# Fitting a minibinder to an IraD/Gp25-like protein

The site on this bacterial IraD/Gp25-like domain-containing protein poses a mixed chemical problem. Its helices and loops offer nonpolar side chains, while a neighbouring strand presents backbone hydrogen-bonding groups and charges of both signs. A binder has to cover the greasy surface without leaving buried polar groups unpaired.

Target sequence: MVAEDESIRQAILLLISTVPGERVMRPSYGCLLHRLIFSPNDDTTAGLAIHYVRQALERWEPRIDILKIDAGRNETDPGRLDVSLAYRVRATLRTDELIIPVRLTDEVPA

Starting minibinder, 67 residues: DNYFNYPGKARLGVMLVDKNFEFELKVYKIDEKKAEKKVEKIIKELKKKYPDYKIILFYGKKIIVLN

Predicted starting complex, target first:
Amino acid sequence: MVAEDESIRQAILLLISTVPGERVMRPSYGCLLHRLIFSPNDDTTAGLAIHYVRQALERWEPRIDILKIDAGRNETDPGRLDVSLAYRVRATLRTDELIIPVRLTDEVPA
Amino acid sequence: DNYFNYPGKARLGVMLVDKNFEFELKVYKIDEKKAEKKVEKIIKELKKKYPDYKIILFYGKKIIVLN
Repeated sequence: MVAEDESIRQAILLLISTVPGERVMRPSYGCLLHRLIFSPNDDTTAGLAIHYVRQALERWEPRIDILKIDAGRNETDPGRLDVSLAYRVRATLRTDELIIPVRLTDEVPA
Repeated sequence: DNYFNYPGKARLGVMLVDKNFEFELKVYKIDEKKAEKKVEKIIKELKKKYPDYKIILFYGKKIIVLN
């Protein structure tokens, strides 16, 4: 039972960190979080992050109920967007929470 | 899927993921005329600086997975 919760937690982390097309055997699997690369770090970007994470979880992680997804700029690090996810494992009814830190870097001259 | 271009310029998007699932998203502005050489140079530098990271590049409609 605890092992299932940990397996689901790792699957969520893998899903969110996977770009569609990355997996040859399942090319639609993944999360569109990478699309934030071209977005400024503001409230619109936070809203997009929530949307992309929810979309991926609803499509690819059926073992959970999403309780809350939120996103906001880190107060002490202006280049960091924190996405928080609260969810319930359907099989165990236990809840868990993840923080997904996303660093958004300004354009780098090549 | 879209990237912002100026005339003669292109953008290379980079997603870095460490072992703790912390994300870093970067954008490189590159000269379209020298894009192939610049992309190759950036790939070499990223592999050297981030040898233990998953590195994904976004250029035009292409996705290139490194490491």

All structures and binding effects here are model predictions, not experimental findings. Each mutant is compared with the parent sequence, meaning the best design so far, and its replacements carry forward only where stated. Residues belong to the binder unless identified as the target's.

## 1. M15→R

M15, in the binder's first strand, rests against target S17, V19 and H34. What happens when it becomes arginine?

Result: The mutant ranks far lower, and no reliable bound arrangement emerges. Placing a charge against this partly nonpolar surface is probably costly.

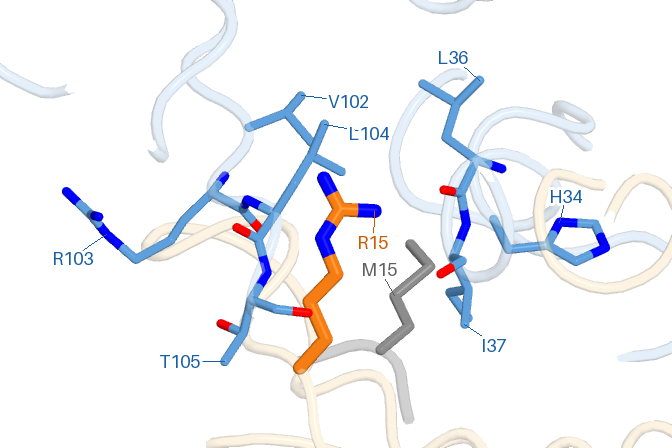
M15→R overlaid on the parent pose near target H34, L36 and I37, with the old side chain gray, the new one orange and target residues blue. Only one of the repeated predictions is pictured each time, with dashes for its possible hydrogen bonds; the text goes by what most predictions agree on, which may be fewer bonds.

## 2. Y3→E

The loop residue Y3 leans on target F38. How does glutamate fare in its place?

Result: The replacement is predicted to be tolerated, with the rank essentially unchanged. E3 makes no lasting contact with the target, suggesting that the tyrosine's packing is dispensable.

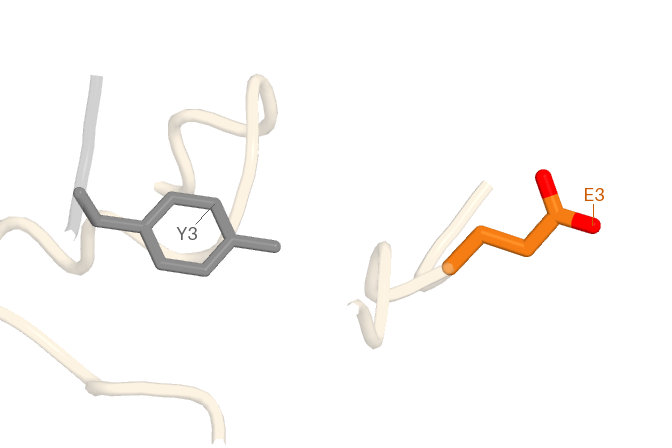
Y3→E with the parent binder overlaid on the mutant's pose and no target residue near enough to draw.

## 3. V27→I and I56→L

In the second strand, V27 touches target F38 and E107 and pairs with the backbone of target V108. I56, in the third, contacts target V19. What do these conservative replacements do?

Result: The mutant is a poorer predicted binder, and its placement is uncertain. Extra bulk at 27 or altered branching at 56 may spoil the fit, but their effects cannot be separated.

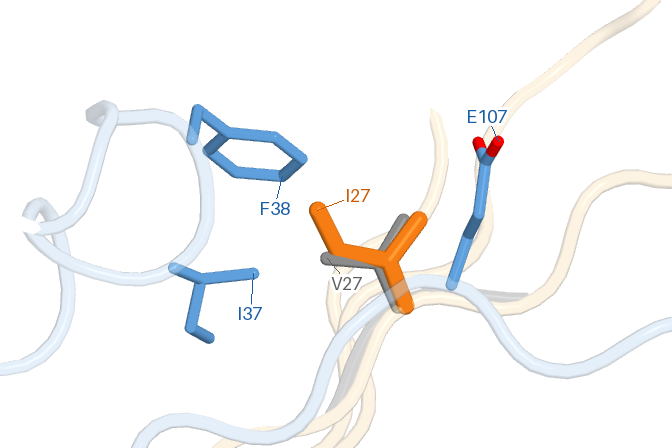
V27→I beside target I37, F38 and E107.

## 4. I63→W

I63, in the fourth strand, only grazes target V19 and P20. What difference does tryptophan make?

Result: The ranking hardly moves. W63 reaches target V19, G21 and E22, and binder E24 gains a salt bridge to target R103. However, M15 loses target V19 and H34, and F23 loses its backbone bond to target R103, so the changes may cancel.

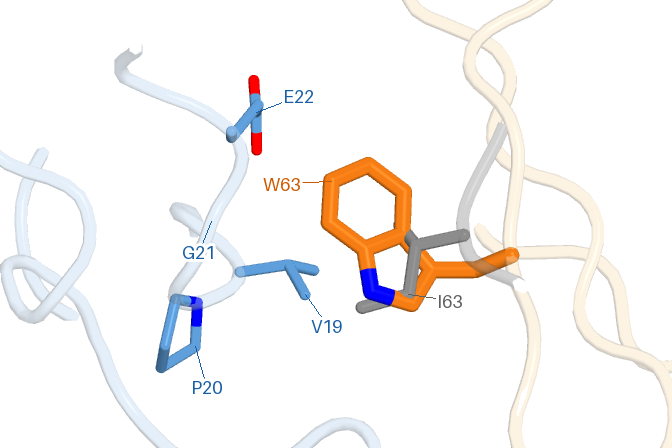
I63→W beside target V19, P20, G21 and E22.

## 5. F23→S

F23, in the second strand, sits among target I16, S17, L33, I100 and V102, its backbone hydrogen-bonded to target P101 and R103. How does serine compare?

Result: A large predicted loss follows, with no dependable model of the complex. Small, polar serine probably leaves this hydrophobic patch poorly covered.

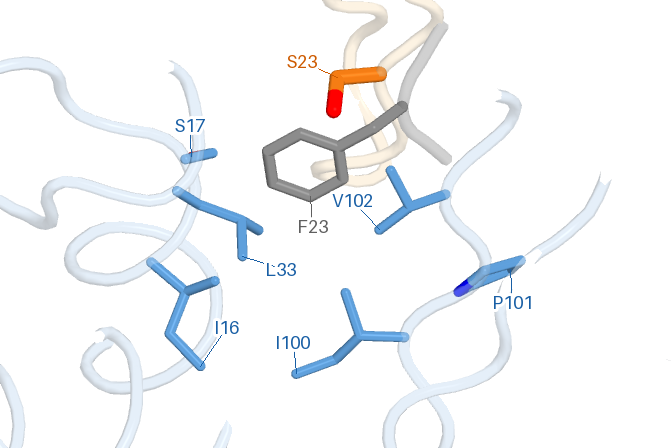
F23→S overlaid on the parent pose, among target I16, L33, I100 and V102.

## 6. N2→W and F21→L

The loop residue N2 has no regular target partner, whereas F21 in the second strand lies against target L13, L14 and S17. What comes of replacing both?

Result: The modelled interaction gets much weaker, and the binder cannot be placed with confidence. A bulky loop residue, reduced packing at 21 or their combination could be responsible.

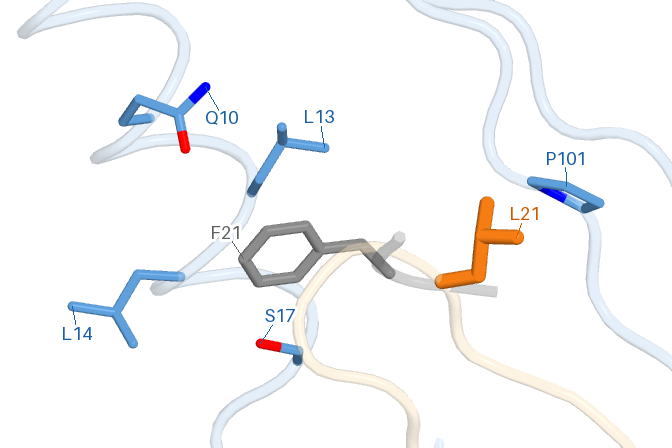
F21→L superimposed on the parent pose, near target L13, L14 and S17.

## 7. E24→Y and K54→N

E24, in the second strand, touches target R103 and hydrogen-bonds to target T105. K54, in the third, bonds to the backbone of target S17 and forms a salt bridge with target E22. How do neutral replacements fare?

Result: Together they are predicted to be severely damaging, leaving the bound geometry unresolved. Lost charge pairing and hydrogen bonding are plausible causes, although neither replacement is tested alone.

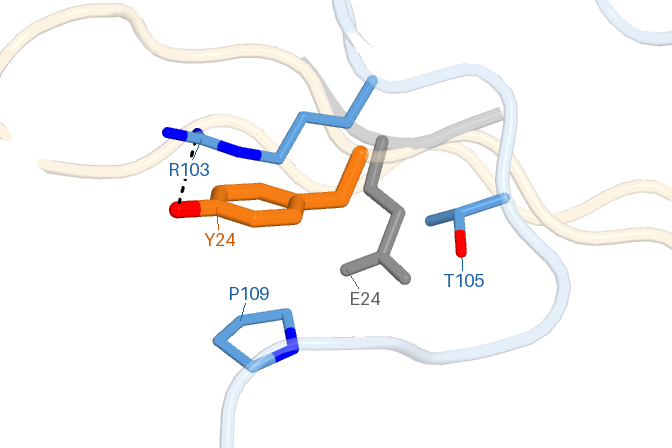
E24→Y beside target R103, T105 and P109.

## 8. F23→L

The ring of F23 contacts target I16, S17, L33, I100 and V102, where the target's helices meet its strand. What does leucine do here?

Result: This mutant ranks higher and becomes the parent sequence. L23 touches only target S17 and V102 but keeps the backbone bonds to target P101 and R103; elsewhere, Y3 leaves target F38. Given the serine result, the position seems to need hydrophobicity, which leucine may supply with an easier fit than a rigid ring.

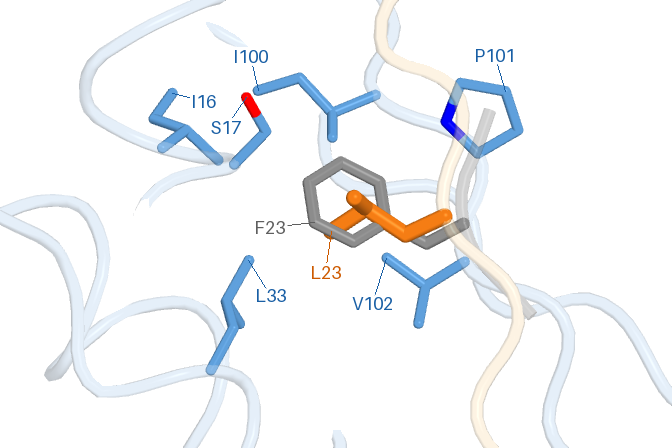
F23→L among target I16, S17, L33, I100, P101 and V102.

## 9. V27→A and K29→R

V27 contacts target F38 and E107 and pairs with the backbone of target V108. Further along the strand, K29 makes backbone bonds to target V108 and A110. What follows from changing both?

Result: The pair brings a predicted gain, and both replacements carry forward. A27 retains valine's contacts, R29 adds packing and a salt bridge with target E107, and K38 settles against target A110. The new charge pair or reduced crowding at 27 could explain the gain.

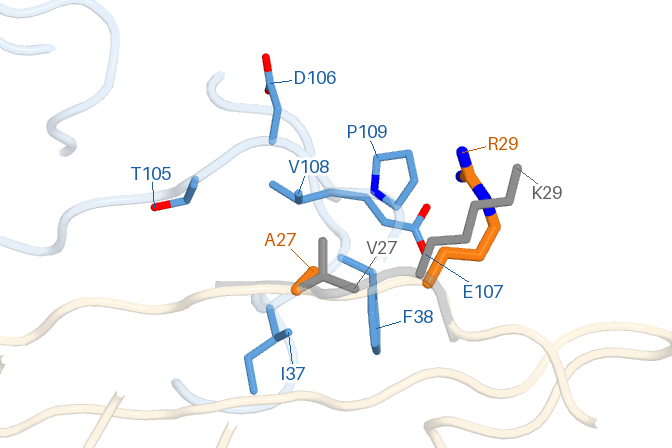
V27→A and K29→R near target F38, D106, E107 and V108.

## 10. M15→W

M15 extends from the first strand toward target S17, V19 and H34. How does a large aromatic side chain suit this spot?

Result: The mutant is a far poorer predicted binder, with no trustworthy placement on the target. Arginine and tryptophan differ chemically but both outsize methionine, which suggests limited room.

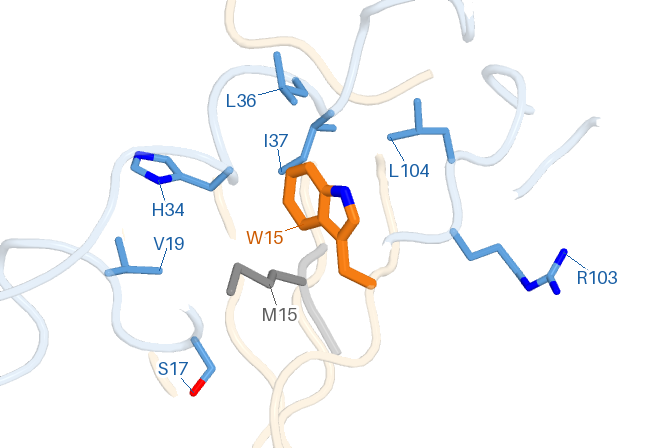
M15→W overlaid on the parent pose, near target S17, V19, H34 and I37.

## 11. I30→L and I63→M

I30, in the second strand, just brushes target A110, and I63 lightly meets target V19 and P20. What is the effect of replacing these peripheral residues?

Result: The modelled interaction gets stronger, so both replacements join the parent sequence. L30 has no persistent target contact, while M63 lies against target V19, G21 and E22. Target E107 trades its salt bridge with binder R11 for one with binder K26, leaves binder A27 and sits near the like charge of binder E24. M15 loses target H34. Flexible methionine may suit the target loop, but this mutant does not isolate its contribution.

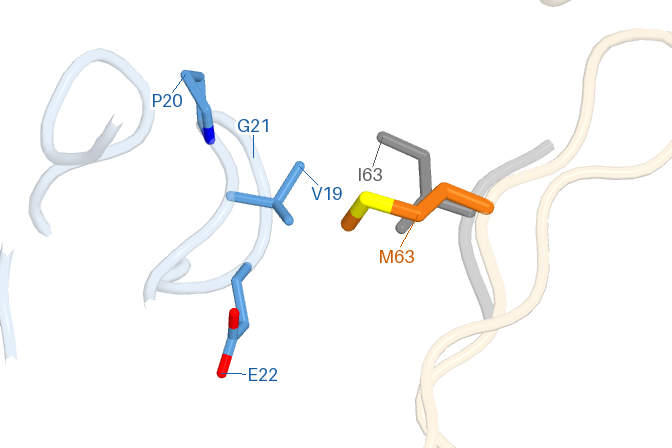
I63→M beside target V19, P20, G21 and E22.

## 12. R29→I and K54→A

In the current parent's model, R29 touches target F38 and forms a salt bridge with target D106. K54 still engages target S17 and E22. What happens with nonpolar residues at both positions?

Result: The rank drops sharply, and no convincing complex is obtained. Neither new side chain can form a salt bridge, which probably matters. Mutant 7 also removes K54, casting suspicion on that loss without proving it responsible.

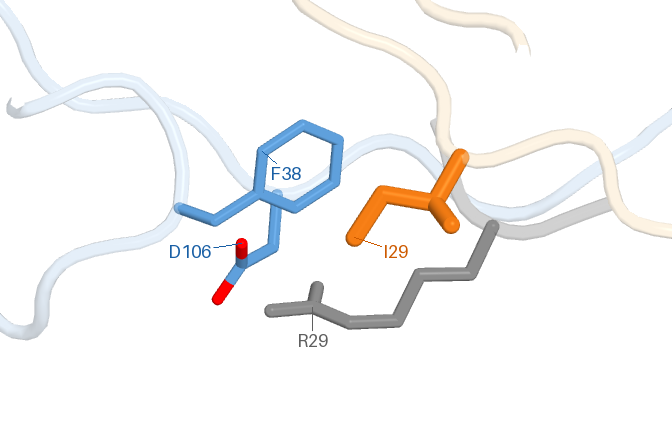
R29→I superimposed on the parent pose, beside target F38 and D106.

## 13. F21→M and M63→I

F21 now contacts target L13 and L14, while M63 covers target V19, G21 and E22. How does methionine at 21 fare alongside a return to isoleucine at 63?

Result: The combination gives a predicted loss. M21 touches only target L13, and I63 merely skims target V19 and P20. E24 also loses its hydrogen bond to target T105. Thinner packing may contribute, apparently outweighing new F4 contacts with target H34 and R35 and a restored salt bridge between R11 and target E107.

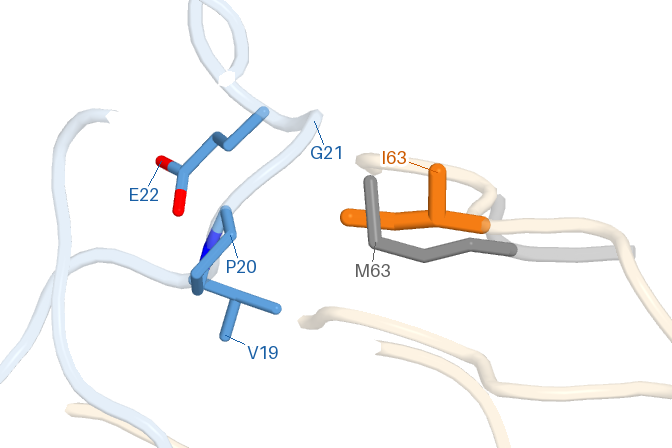
M63→I beside target V19, P20, G21 and E22.

## 14. K34→D

K34 lies in the binder's helix and has no consistent contact with the target. Does reversing its charge matter?

Result: The mutant ranks about level with the parent sequence. D34 likewise stays off the interface, which probably explains the indifference. K38 loses its hydrogen bond to the backbone of target A110 at no evident cost.

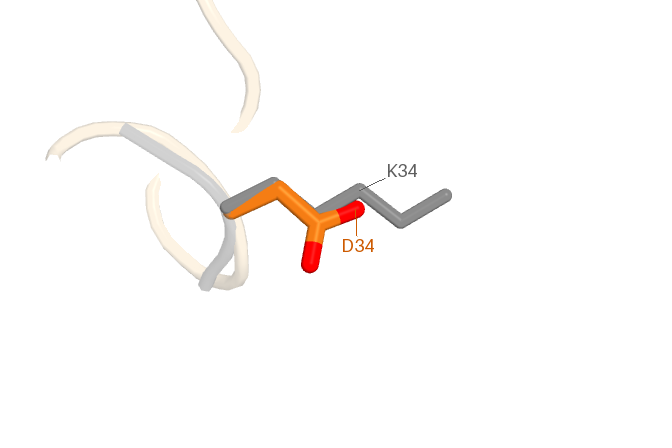
K34→D, with no target residue close enough to show.

## 15. F21→M and K38→Q

F21 rests on target L13 and L14, and K38 reaches from the helix to the backbone of target A110. What does this pair of replacements do?

Result: The modelled interaction is about as strong as before. M21 keeps only target L13, and Q38 scarcely reaches target P109 and A110. Since F21→M is tolerated here, M63→I becomes the likelier cause of the loss in mutant 13.

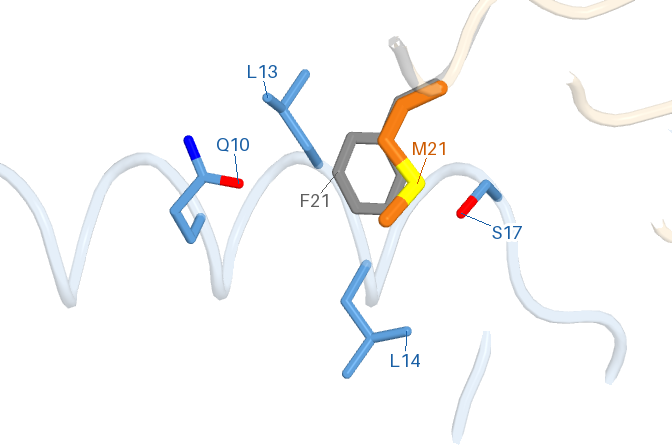
F21→M near target Q10, L13, L14 and S17.

## 16. F21→L

The F21 ring meets the target helix at L13 and L14. What happens when leucine replaces it with no accompanying change?

Result: There is neither a clear predicted gain nor a loss. L21 contacts target L13, and L23 loses its backbone bond to target P101. A smaller hydrophobe apparently suffices. This points toward N2→W in mutant 6, although the parent sequence has changed since then.

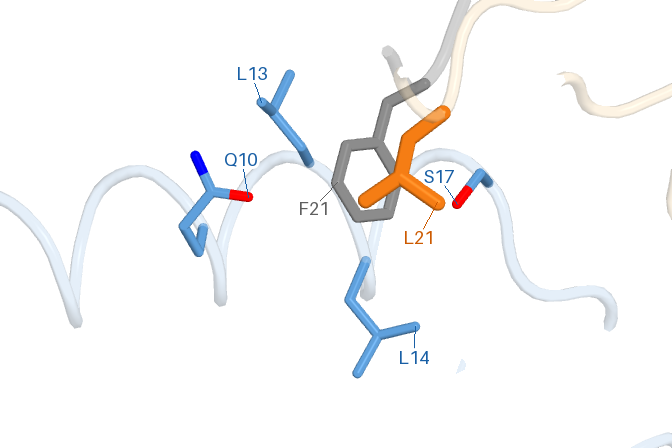
F21→L near target Q10, L13, L14 and S17.

## 17. K26→H

K26, in the second strand, lies against target E107 and forms a salt bridge with it. How does histidine compare?

Result: Histidine is predicted to be tolerated, ranking much like lysine. H26 touches target T105 and hydrogen-bonds to target E107, and M15 regains target H34. E24 loses its bond to target T105 but also escapes the like charge of target E107. These exchanges plausibly balance.

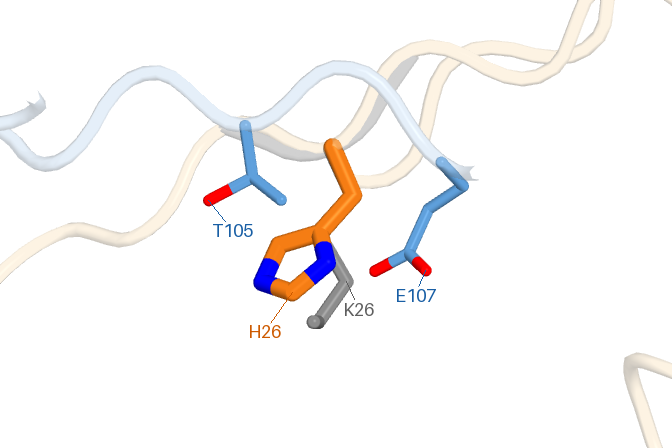
K26→H beside target T105 and E107.

## 18. V14→L and L25→W

V14, in the first strand, makes glancing contact with target I37. L25, in the second, nestles among target L36, I37, V102 and L104, with backbone bonds to target R103 and T105. What does enlarging both do?

Result: The predicted loss is large, and the binder's position becomes uncertain. Tryptophan probably overfills the space around L25 and disturbs strand pairing, though V14→L may contribute.

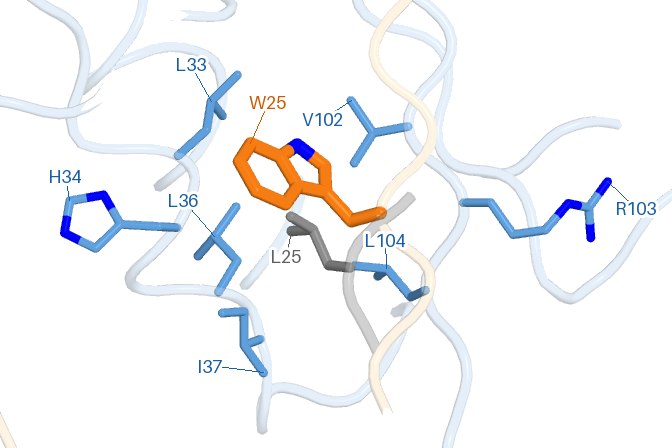
L25→W overlaid on the parent pose, among target L36, I37, V102 and L104.

## What this target wants from a binder

The best design is mutant 11, which carries F23→L, V27→A, K29→R, I30→L and I63→M. It ranks far higher than the starting design, and its interface is confidently predicted.

Final sequence: DNYFNYPGKARLGVMLVDKNFELELKAYRLDEKKAEKKVEKIIKELKKKYPDYKIILFYGKKMIVLN

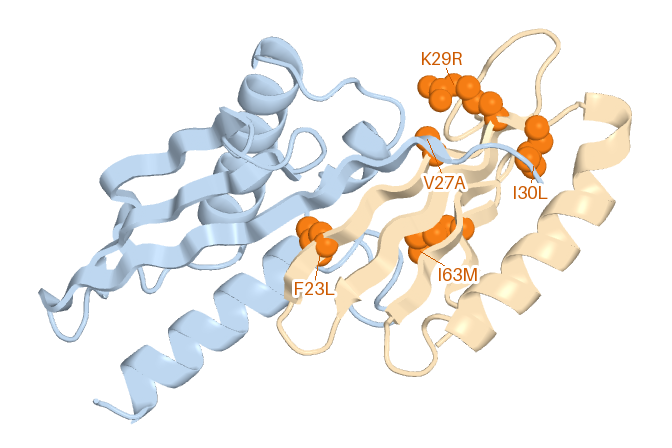
The final complex, with the target pale blue, the binder pale orange and side chains that differ from the start as orange spheres.

The predictions favor a binder whose second strand pairs with the target's strand through the backbone at positions 23, 25 and 27, supported by moderately sized hydrophobic side chains. Leucine is preferred to phenylalanine at 23, L25 fills the space between the target's helix and strand, and M15 covers target S17 and V19. Alanine at 27 and methionine at 63 also appear favorable, though each arrives with a second replacement. Position 21 accepts phenylalanine, leucine or methionine in the final background.

Around this core, the favored designs keep positive side chains near the target's acids: K54 by target E22, and R29 by target D106 or E107. That evidence comes from paired replacements. Position 26 manages with either a salt bridge or a hydrogen bond, and positions 3, 34 and 38 tolerate the changes tried.

The predictions argue against arginine or tryptophan at 15, a small polar residue at 23 and, less directly, extra bulk at 25 or removal of K54. They reward a side chain's fit more consistently than the number of neighbours it touches.